# A minibinder against a bacterial GIY-YIG domain-containing protein

Target, a GIY-YIG domain-containing protein from Bacteria: MANRTYYVYLLSNKSGSVLYVGVTNDLQRRVLEHKSGYNPGSFTSRYKVHKLVWWEELPSPEEAIAREKQLKGGSRARKVQLIQAHNPQWLDLSQGWYD

Starting binder: MSEEYQQAYRDYLELTRGQYEESRDPENKAYLKERLKEADKLKTAEEVLDAIDEVQKRFEASQAEMERRAAQ

Computed backbone of the complex, before any changes:
């Protein structure tokens, strides 16, 4: 459908040392895929980068892709700033989604 | 050395070694080999964390390039 919601999100490993930027139209499914190792060759499966530490909702795929590129090309400090603004304890924001 | 530094440093070595073994891009393998040779020059947790981010960015770019070559 033309009016799907799009998400740009950040995952981290347990310590927060590794950050991953993704984009999706189904955040809950995509996060589950990262956590379950659905694609065992993927970066997030290999390095256990599956704690959801930040996300934002975008109204179009073009905006979401542009935002993803901006964050991927930017500094670690910028990604950390986004996380710290509303998730200063680096909690897994998906906790309880798959119980 | 701080616990934060030590944890980040272990993560850095694990990531960089793993990507070195996985990479099929000669330029990226050379880059990663050089990063491993110079790992002990990273003296602070901040330096290590920034290095992790840079290694990840280059690996993603390398994988995308290899996919483009395979599609031809």
């Amino acid at each position: 459908m033309a009016n799907r919601t799009y998400y740009v999100y950040l995952l981290s490993n347990k310590s927060g040392s590794v950050l991953y930027v993704g984009v999706t139209n189904d955040l809950q499914r995509r996060v589950l895929e990262h956590k379950s190792g659905y694609n065992p060759g993927s970066f997030t499966s290999r390095y256990k980068v599956h704690k959801l530490v930040w996300w934002e909702e975008l109204p179009s795929p073009e905006e979401a892709i542009a935002r993803e590129k901006q964050l991927k090309g930017g500094s670690r400090a910028r990604k950390v700033q986004l996380i710290q603004a509303h998730n200063p304890q680096w909690l897994d924001l998906s906790q309880g989604w798959y119980d | 050395m701080s616990e934060e530094y030590q944890q980040a440093y272990r993560d850095y070595l694990e990531l960089t070694r793993g990507q070195y073994e996985e990479s099929r891009d000669p330029e990226n393998k050379a880059y990663l080999k050089e990063r491993l040779k110079e790992a002990d020059k990273l003296k602070t947790a901040e330096e290590v964390l920034d290095a992790i981010d840079e290694v990840q960015k280059r690996f993603e770019a390398s994988q995308a390039e290899m996919e483009r070559r395979a599609a031809q």

All structures here are models, and every effect on binding is a computed estimate that has not been tested by experiment.

## Step 1: L15Y/E22W/I52F

The binder mutations L15Y/E22W/I52F greatly reduce predicted binding. In the starting design, L15 in helix 1 packs against target F43 and Y47, and E22 forms a salt bridge with target R46. In helix 3, I52 rests on target S17 and V18. With aromatics at all three positions, the model cannot place the binder reliably. Crowding and the loss of a charge pair are plausible causes. The starting design remains the current lead.

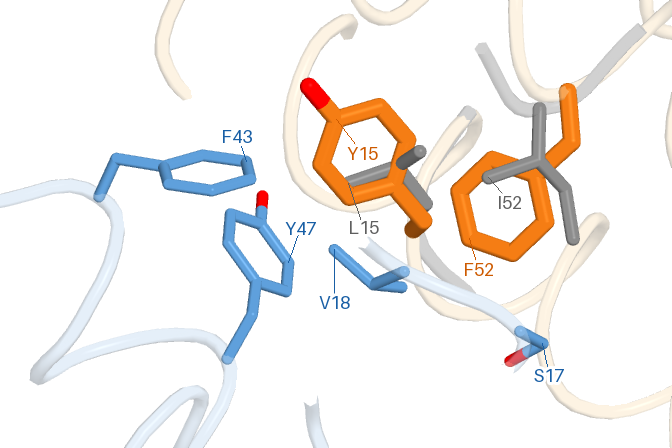
L15Y and I52F beside target S17, V18, F43 and Y47, with old side chains in gray, new ones in orange and target residues in blue. Here and below, any dashes link polar atoms that lie close in one sampled model; the discussion ignores those that don't recur across predictions.

## Step 2: A45L/E67A

Predicted binding improves with A45L/E67A. Both positions lie in helix 3, and neither holds a steady contact with the target before or after. Elsewhere, binder D11 adds a hydrogen bond to target N13, and binder E14 settles against target Y47. The effect seems indirect, perhaps through the packing or stability of the helix. Both mutations enter the current lead.

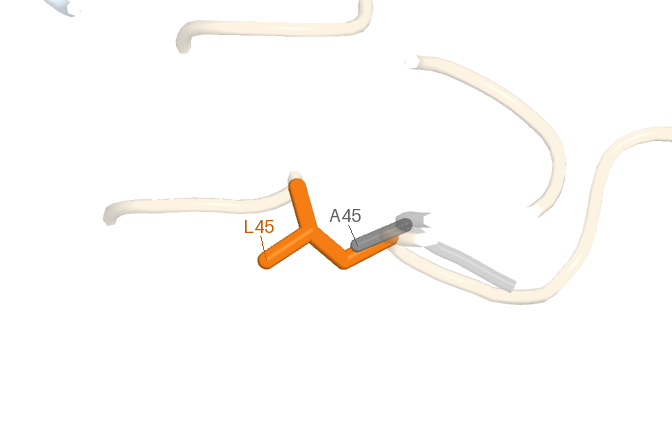
A45L, with no target residue near enough to draw.

## Step 3: D11E/E22A/K57F

D11E/E22A/K57F sharply reduces predicted binding. In the current lead, D11 in helix 1 hydrogen-bonds to N13, S15 and S17 in a target loop, while K57 in helix 3 bonds to the backbone of target G74. Glutamate may reach too far for the loop, alanine cannot pair with target R46, and phenylalanine offers no side-chain hydrogen bond. No dependable complex emerges, and the mutations are dropped.

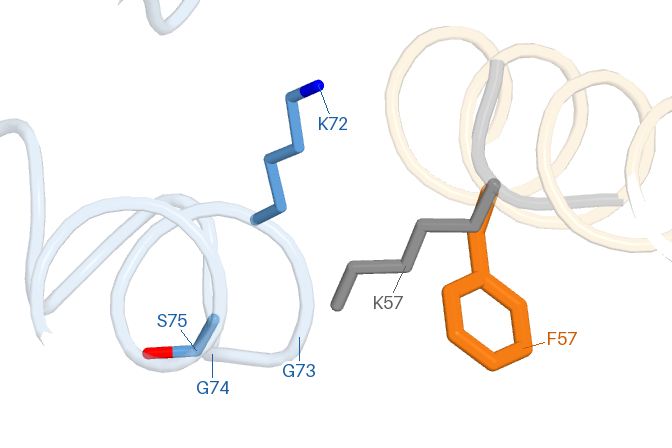
K57F near target K72, G73, G74 and S75, with the variant overlaid on the earlier design's pose.

## Step 4: L15V/I52V/K57L

With L15V/I52V/K57L, predicted binding falls steeply. The binding mode becomes uncertain, so the new contacts cannot be read. Valine is shorter than either residue it replaces and could leave gaps against target F43, Y47 and V18, while leucine gives up the bond to target G74. The current lead stands.

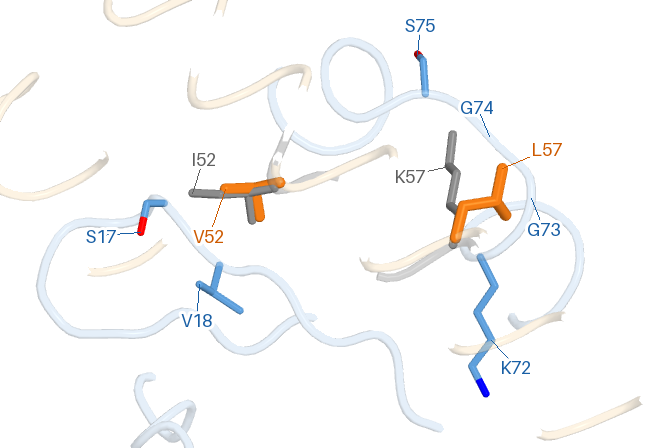
K57L and I52V, superposed on the earlier pose, with target S17, V18 and K72 through S75.

## Step 5: D11W/E22F/L49I

Predicted binding is much reduced by D11W/E22F/L49I. Tryptophan puts a bulky ring where a small carboxylate meets the target's polar loop, and phenylalanine removes the charge facing target R46. Isoleucine reshapes L49, the helix 3 residue that lies against target S17 and R76. The model finds no convincing placement, and none of the three is kept.

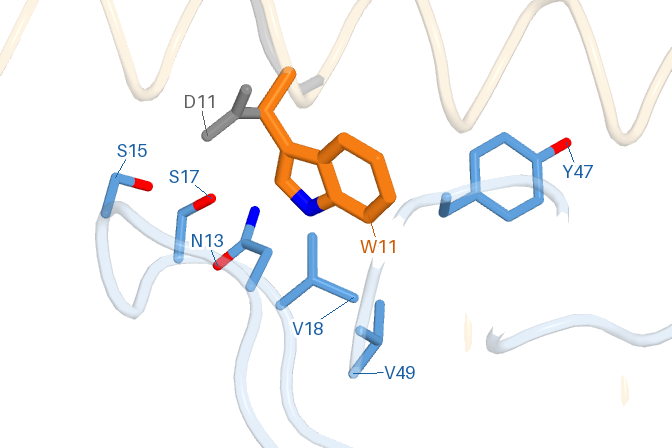
D11W, overlaid on the earlier pose, among target N13, S15, S17, V18, Y47 and V49.

## Step 6: L49Y/I52M

L49Y/I52M brings a large reduction in predicted binding. Binder L49 and I52 sit a helical turn apart and both pack on target S17. A broad tyrosine and a flexible methionine may fit that shared surface poorly, though the complex is too uncertain to confirm it. The current lead keeps L49 and I52.

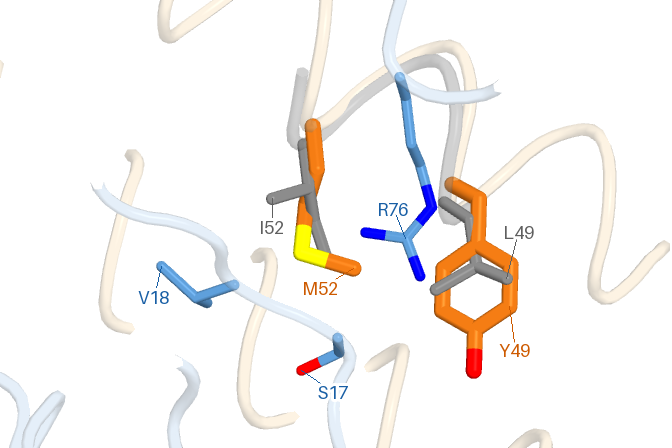
L49Y and I52M alongside target S17, V18 and R76.

## Step 7: L15E/G18F

L15E/G18F also reduces predicted binding greatly, and is discarded. Glutamate brings a charge to the hydrophobic contact with target F43 and Y47. Binder G18, a turn further along helix 1, only grazes target R46 and Y47, but that need not mean there is room for a ring. Either change could explain why no reliable pose is found.

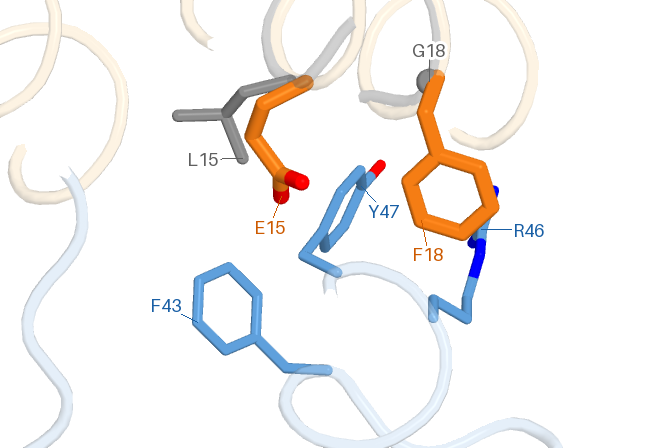
G18F and L15E near target F43, R46 and Y47, with the variant placed on the earlier pose.

## Step 8: E22F/K57E

Predicted binding is essentially unchanged by E22F/K57E. Binder F22 trades the salt bridge with target R46 for packing on target G41 and F43, and E57 no longer holds target G74.

The surrounding contacts shift too. Binder E14, L15 and Q19 let go of target Y47, L15 gains target V18, Q19 gains target F43, and binder D53 pairs with target R76. Gains may offset losses, and the R46 salt bridge is evidently dispensable in this arrangement. The current lead is retained.

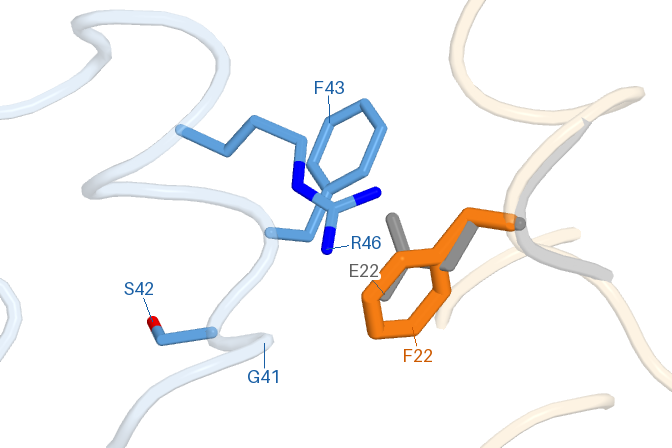
E22F with target G41, S42, F43 and R46, the old binder superposed on the new pose.

## Step 9: K37E/A64E

K37E/A64E improves predicted binding and is carried forward. Neither position 37 in helix 2 nor position 64 in helix 3 makes a lasting target contact, so the contacts do not explain the gain. One possibility is that a more negative binder suits a site bearing target R46, K72, R76 and K79.

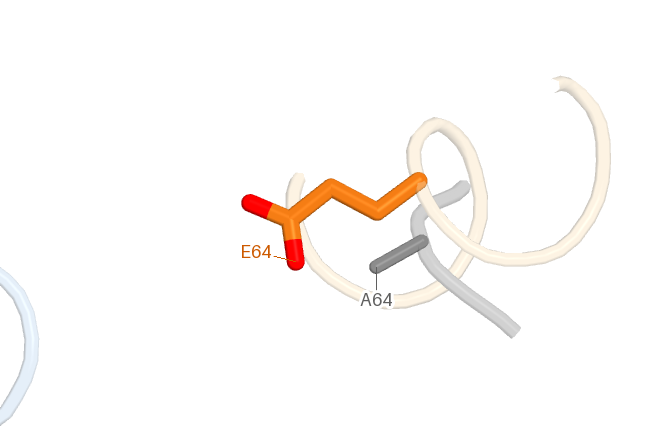
A64E, with no target residue within drawing range.

## Step 10: N28D/Y31W

Predicted binding is reduced with N28D/Y31W. Both positions are in helix 2, without steady target contact in either design. Binder Q19 gains a hydrogen bond to target Y47, binder F59 packs on target F43, and binder E60 packs on target K72. These additions do not account for the decline, and the pair is set aside.

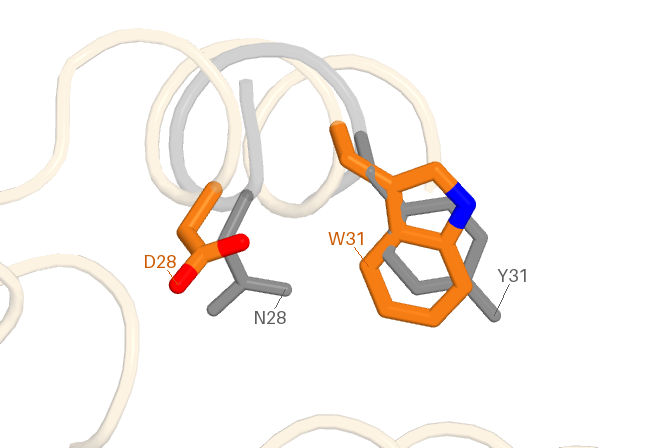
N28D and Y31W, with no target residue close enough to show.

## Step 11: E21A/N28D

E21A/N28D reduces predicted binding by a wide margin. Neither position 21 in helix 1 nor position 28 engages the target steadily, before or after, so the contacts give no reason. N28D is shared with the previous step, which makes it suspect, although it is never tested alone. The current lead is unaltered.

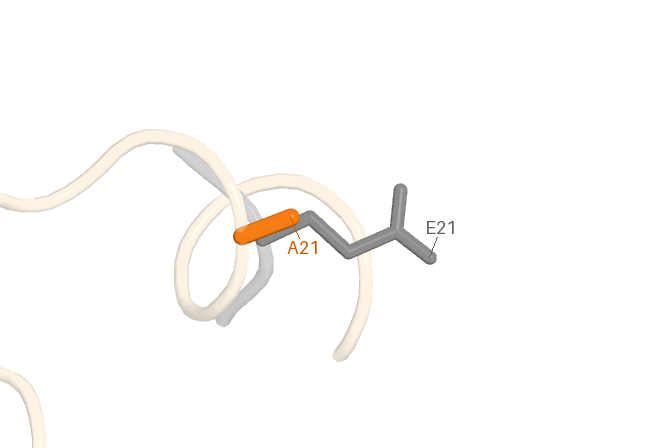
E21A, with no target residue near enough to appear.

## Step 12: L15A/E60Q

A large drop in predicted binding follows L15A/E60Q. Binder A15 loses target F43 and only brushes Y47. In helix 3, where E60 hardly reaches target K72, Q60 packs on target Y20 and K72 and hydrogen-bonds to the backbone of target V21.

Binder Q19 and K57 gain packing on target F43 and K72, respectively, but binder D11 loses target N13, and binder E64 comes close to the like-charged target E68. The new contacts apparently cannot offset these costs and the missing leucine. Neither mutation is adopted.

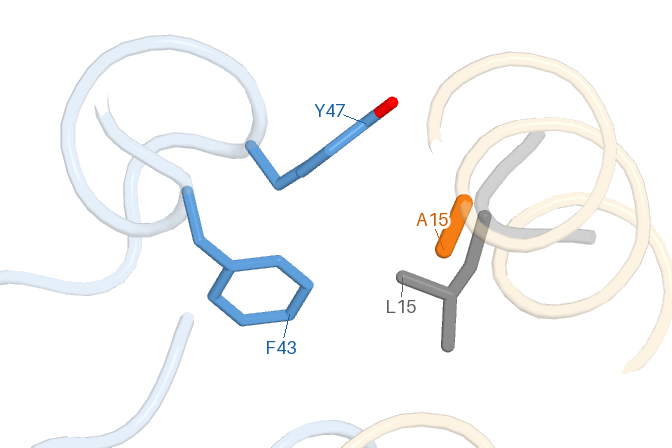
L15A facing target F43 and Y47.

## Step 13: M1Q/Y31W/K57A

Predicted binding is improved by M1Q/Y31W/K57A, which becomes the current lead. Positions 1, at the N-terminus, and 31 have no steady target contact. Alanine at 57 gives up the bond to target G74 but also removes a positive charge near target K79, which may relieve repulsion.

Binder D53 exchanges its salt bridge with target K79 for one with R76, though it stops packing on R76, and binder E14 leaves target Y47. Binder Q19 gains a hydrogen bond to Y47, and F59 packs on target F43. These last two contacts also accompany Y31W in step 10, hinting at an indirect effect, but no single mutation can be credited.

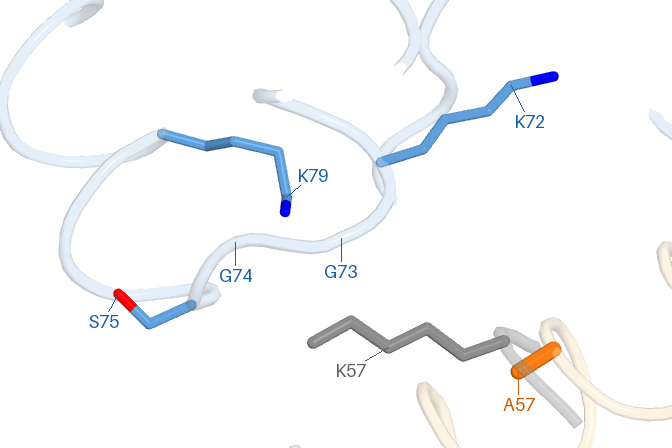
K57A beside target K72, G73, G74, S75 and K79.

## Step 14: L49R/E60K

L49R/E60K strongly reduces predicted binding, leaving no trustworthy pose. Arginine replaces the leucine that packs on target S17 and R76. Lysine reverses the charge of E60, which now only skims target Y20 but has earlier paired with target K72. Repulsion from this basic surface is a reasonable explanation, and the current lead stays.

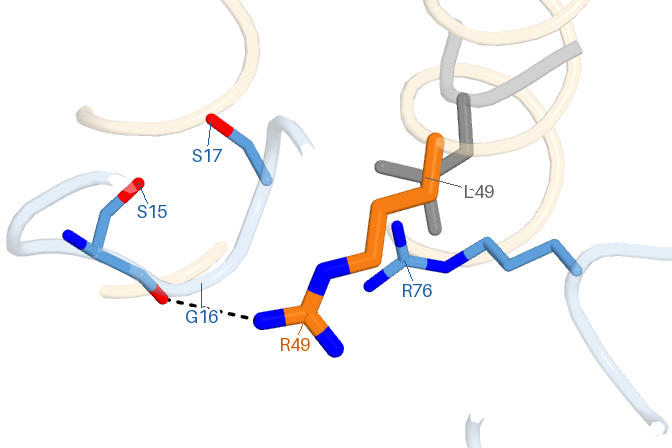
L49R near target S15, G16, S17 and R76.

## Step 15: L15Y/E22Y

With L15Y/E22Y, predicted binding is again much reduced. Binder Y15 still packs on target F43 and Y47, and Y22 still lies against target R46, but without the salt bridge. Binder Q19 loses a hydrogen bond to Y47, while D53 regains packing on target R76. The tyrosines seem to preserve contact at the expense of nearby polar interactions, and they are not kept.

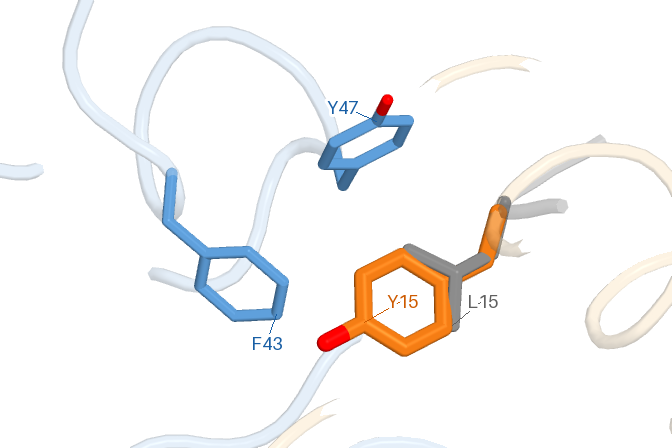
L15Y against target F43 and Y47.

## Step 16: L15F/I52V/E60Q

Predicted binding drops heavily with L15F/I52V/E60Q. Phenylalanine enlarges the side chain facing target F43 and Y47, valine shortens the one on target S17 and V18, and glutamine neutralizes position 60. The binder has no reliable placement, possibly because both hydrophobic contacts change shape at once. The current lead holds.

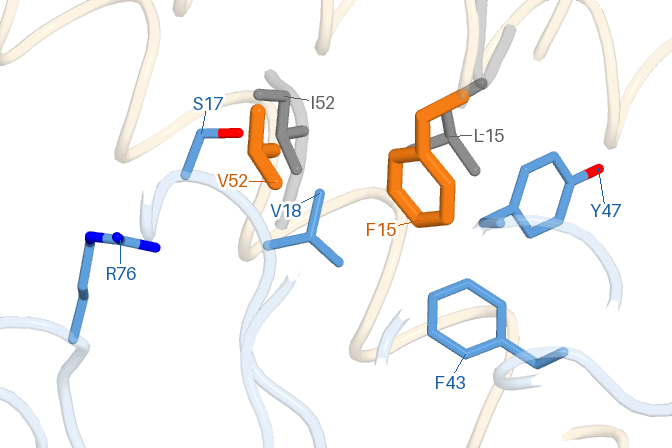
I52V and L15F with target S17, V18, F43, Y47 and R76.

## Step 17: I52V/Q56H

I52V/Q56H greatly reduces predicted binding and is not retained. Binder Q56 in helix 3 hydrogen-bonds to the backbone of target L19, a strand residue, and packs on target F43. A rigid histidine ring may be unable to do both. With the pose unresolved and I52V also present, the cause remains open.

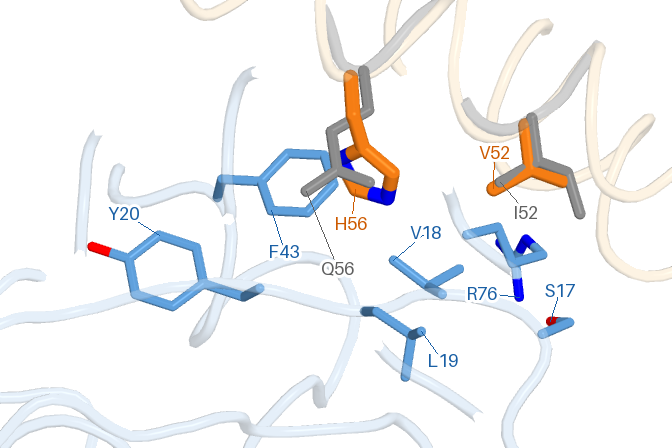
Q56H and I52V, overlaid on the earlier pose, with target S17, V18, L19, Y20, F43 and R76.

## The final design

The best design is the lead from step 13, carrying M1Q/Y31W/K37E/A45L/K57A/A64E/E67A. Its predicted binding is greatly improved over the start, and its interface is modeled with confidence.

Final sequence: QSEEYQQAYRDYLELTRGQYEESRDPENKAWLKERLEEADKLKTLEEVLDAIDEVQARFEASQEEMARRAAQ

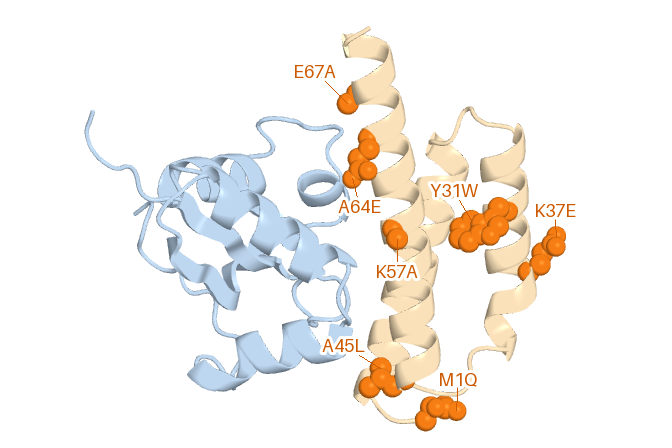
The final complex, with the target in pale blue, the binder in pale orange and side chains that differ from the start as orange spheres.

## What this target wants from a binder

The predictions favor keeping the original core of helices 1 and 3, with medium-sized aliphatic side chains: binder L15 on target F43 and Y47, I52 on target S17 and V18, and L49 on target S17 and R76. Binder F59 adds aromatic packing on F43.

Around that core, the models favor a short acid at binder position 11 for target S15 and S17, and glutamines at 19 and 56 for target Y47 and the L19 backbone. The binder acids E22 and D53 pair with target R46 and R76, although F22 is tolerated alongside K57E. Position 57 needs no target contact, and alanine there is compatible with improved predicted binding.

The predictions argue against enlarging, shrinking or charging the aliphatic core, replacing D11 or Q56, adding positive charge near the target's basic residues, and introducing N28D. Because mutations always come in groups, these cautions apply to combinations and do not prove any one substitution harmful. Every predicted gain comes from a set of mutations lying mostly or wholly outside the direct contacts, with the core left intact.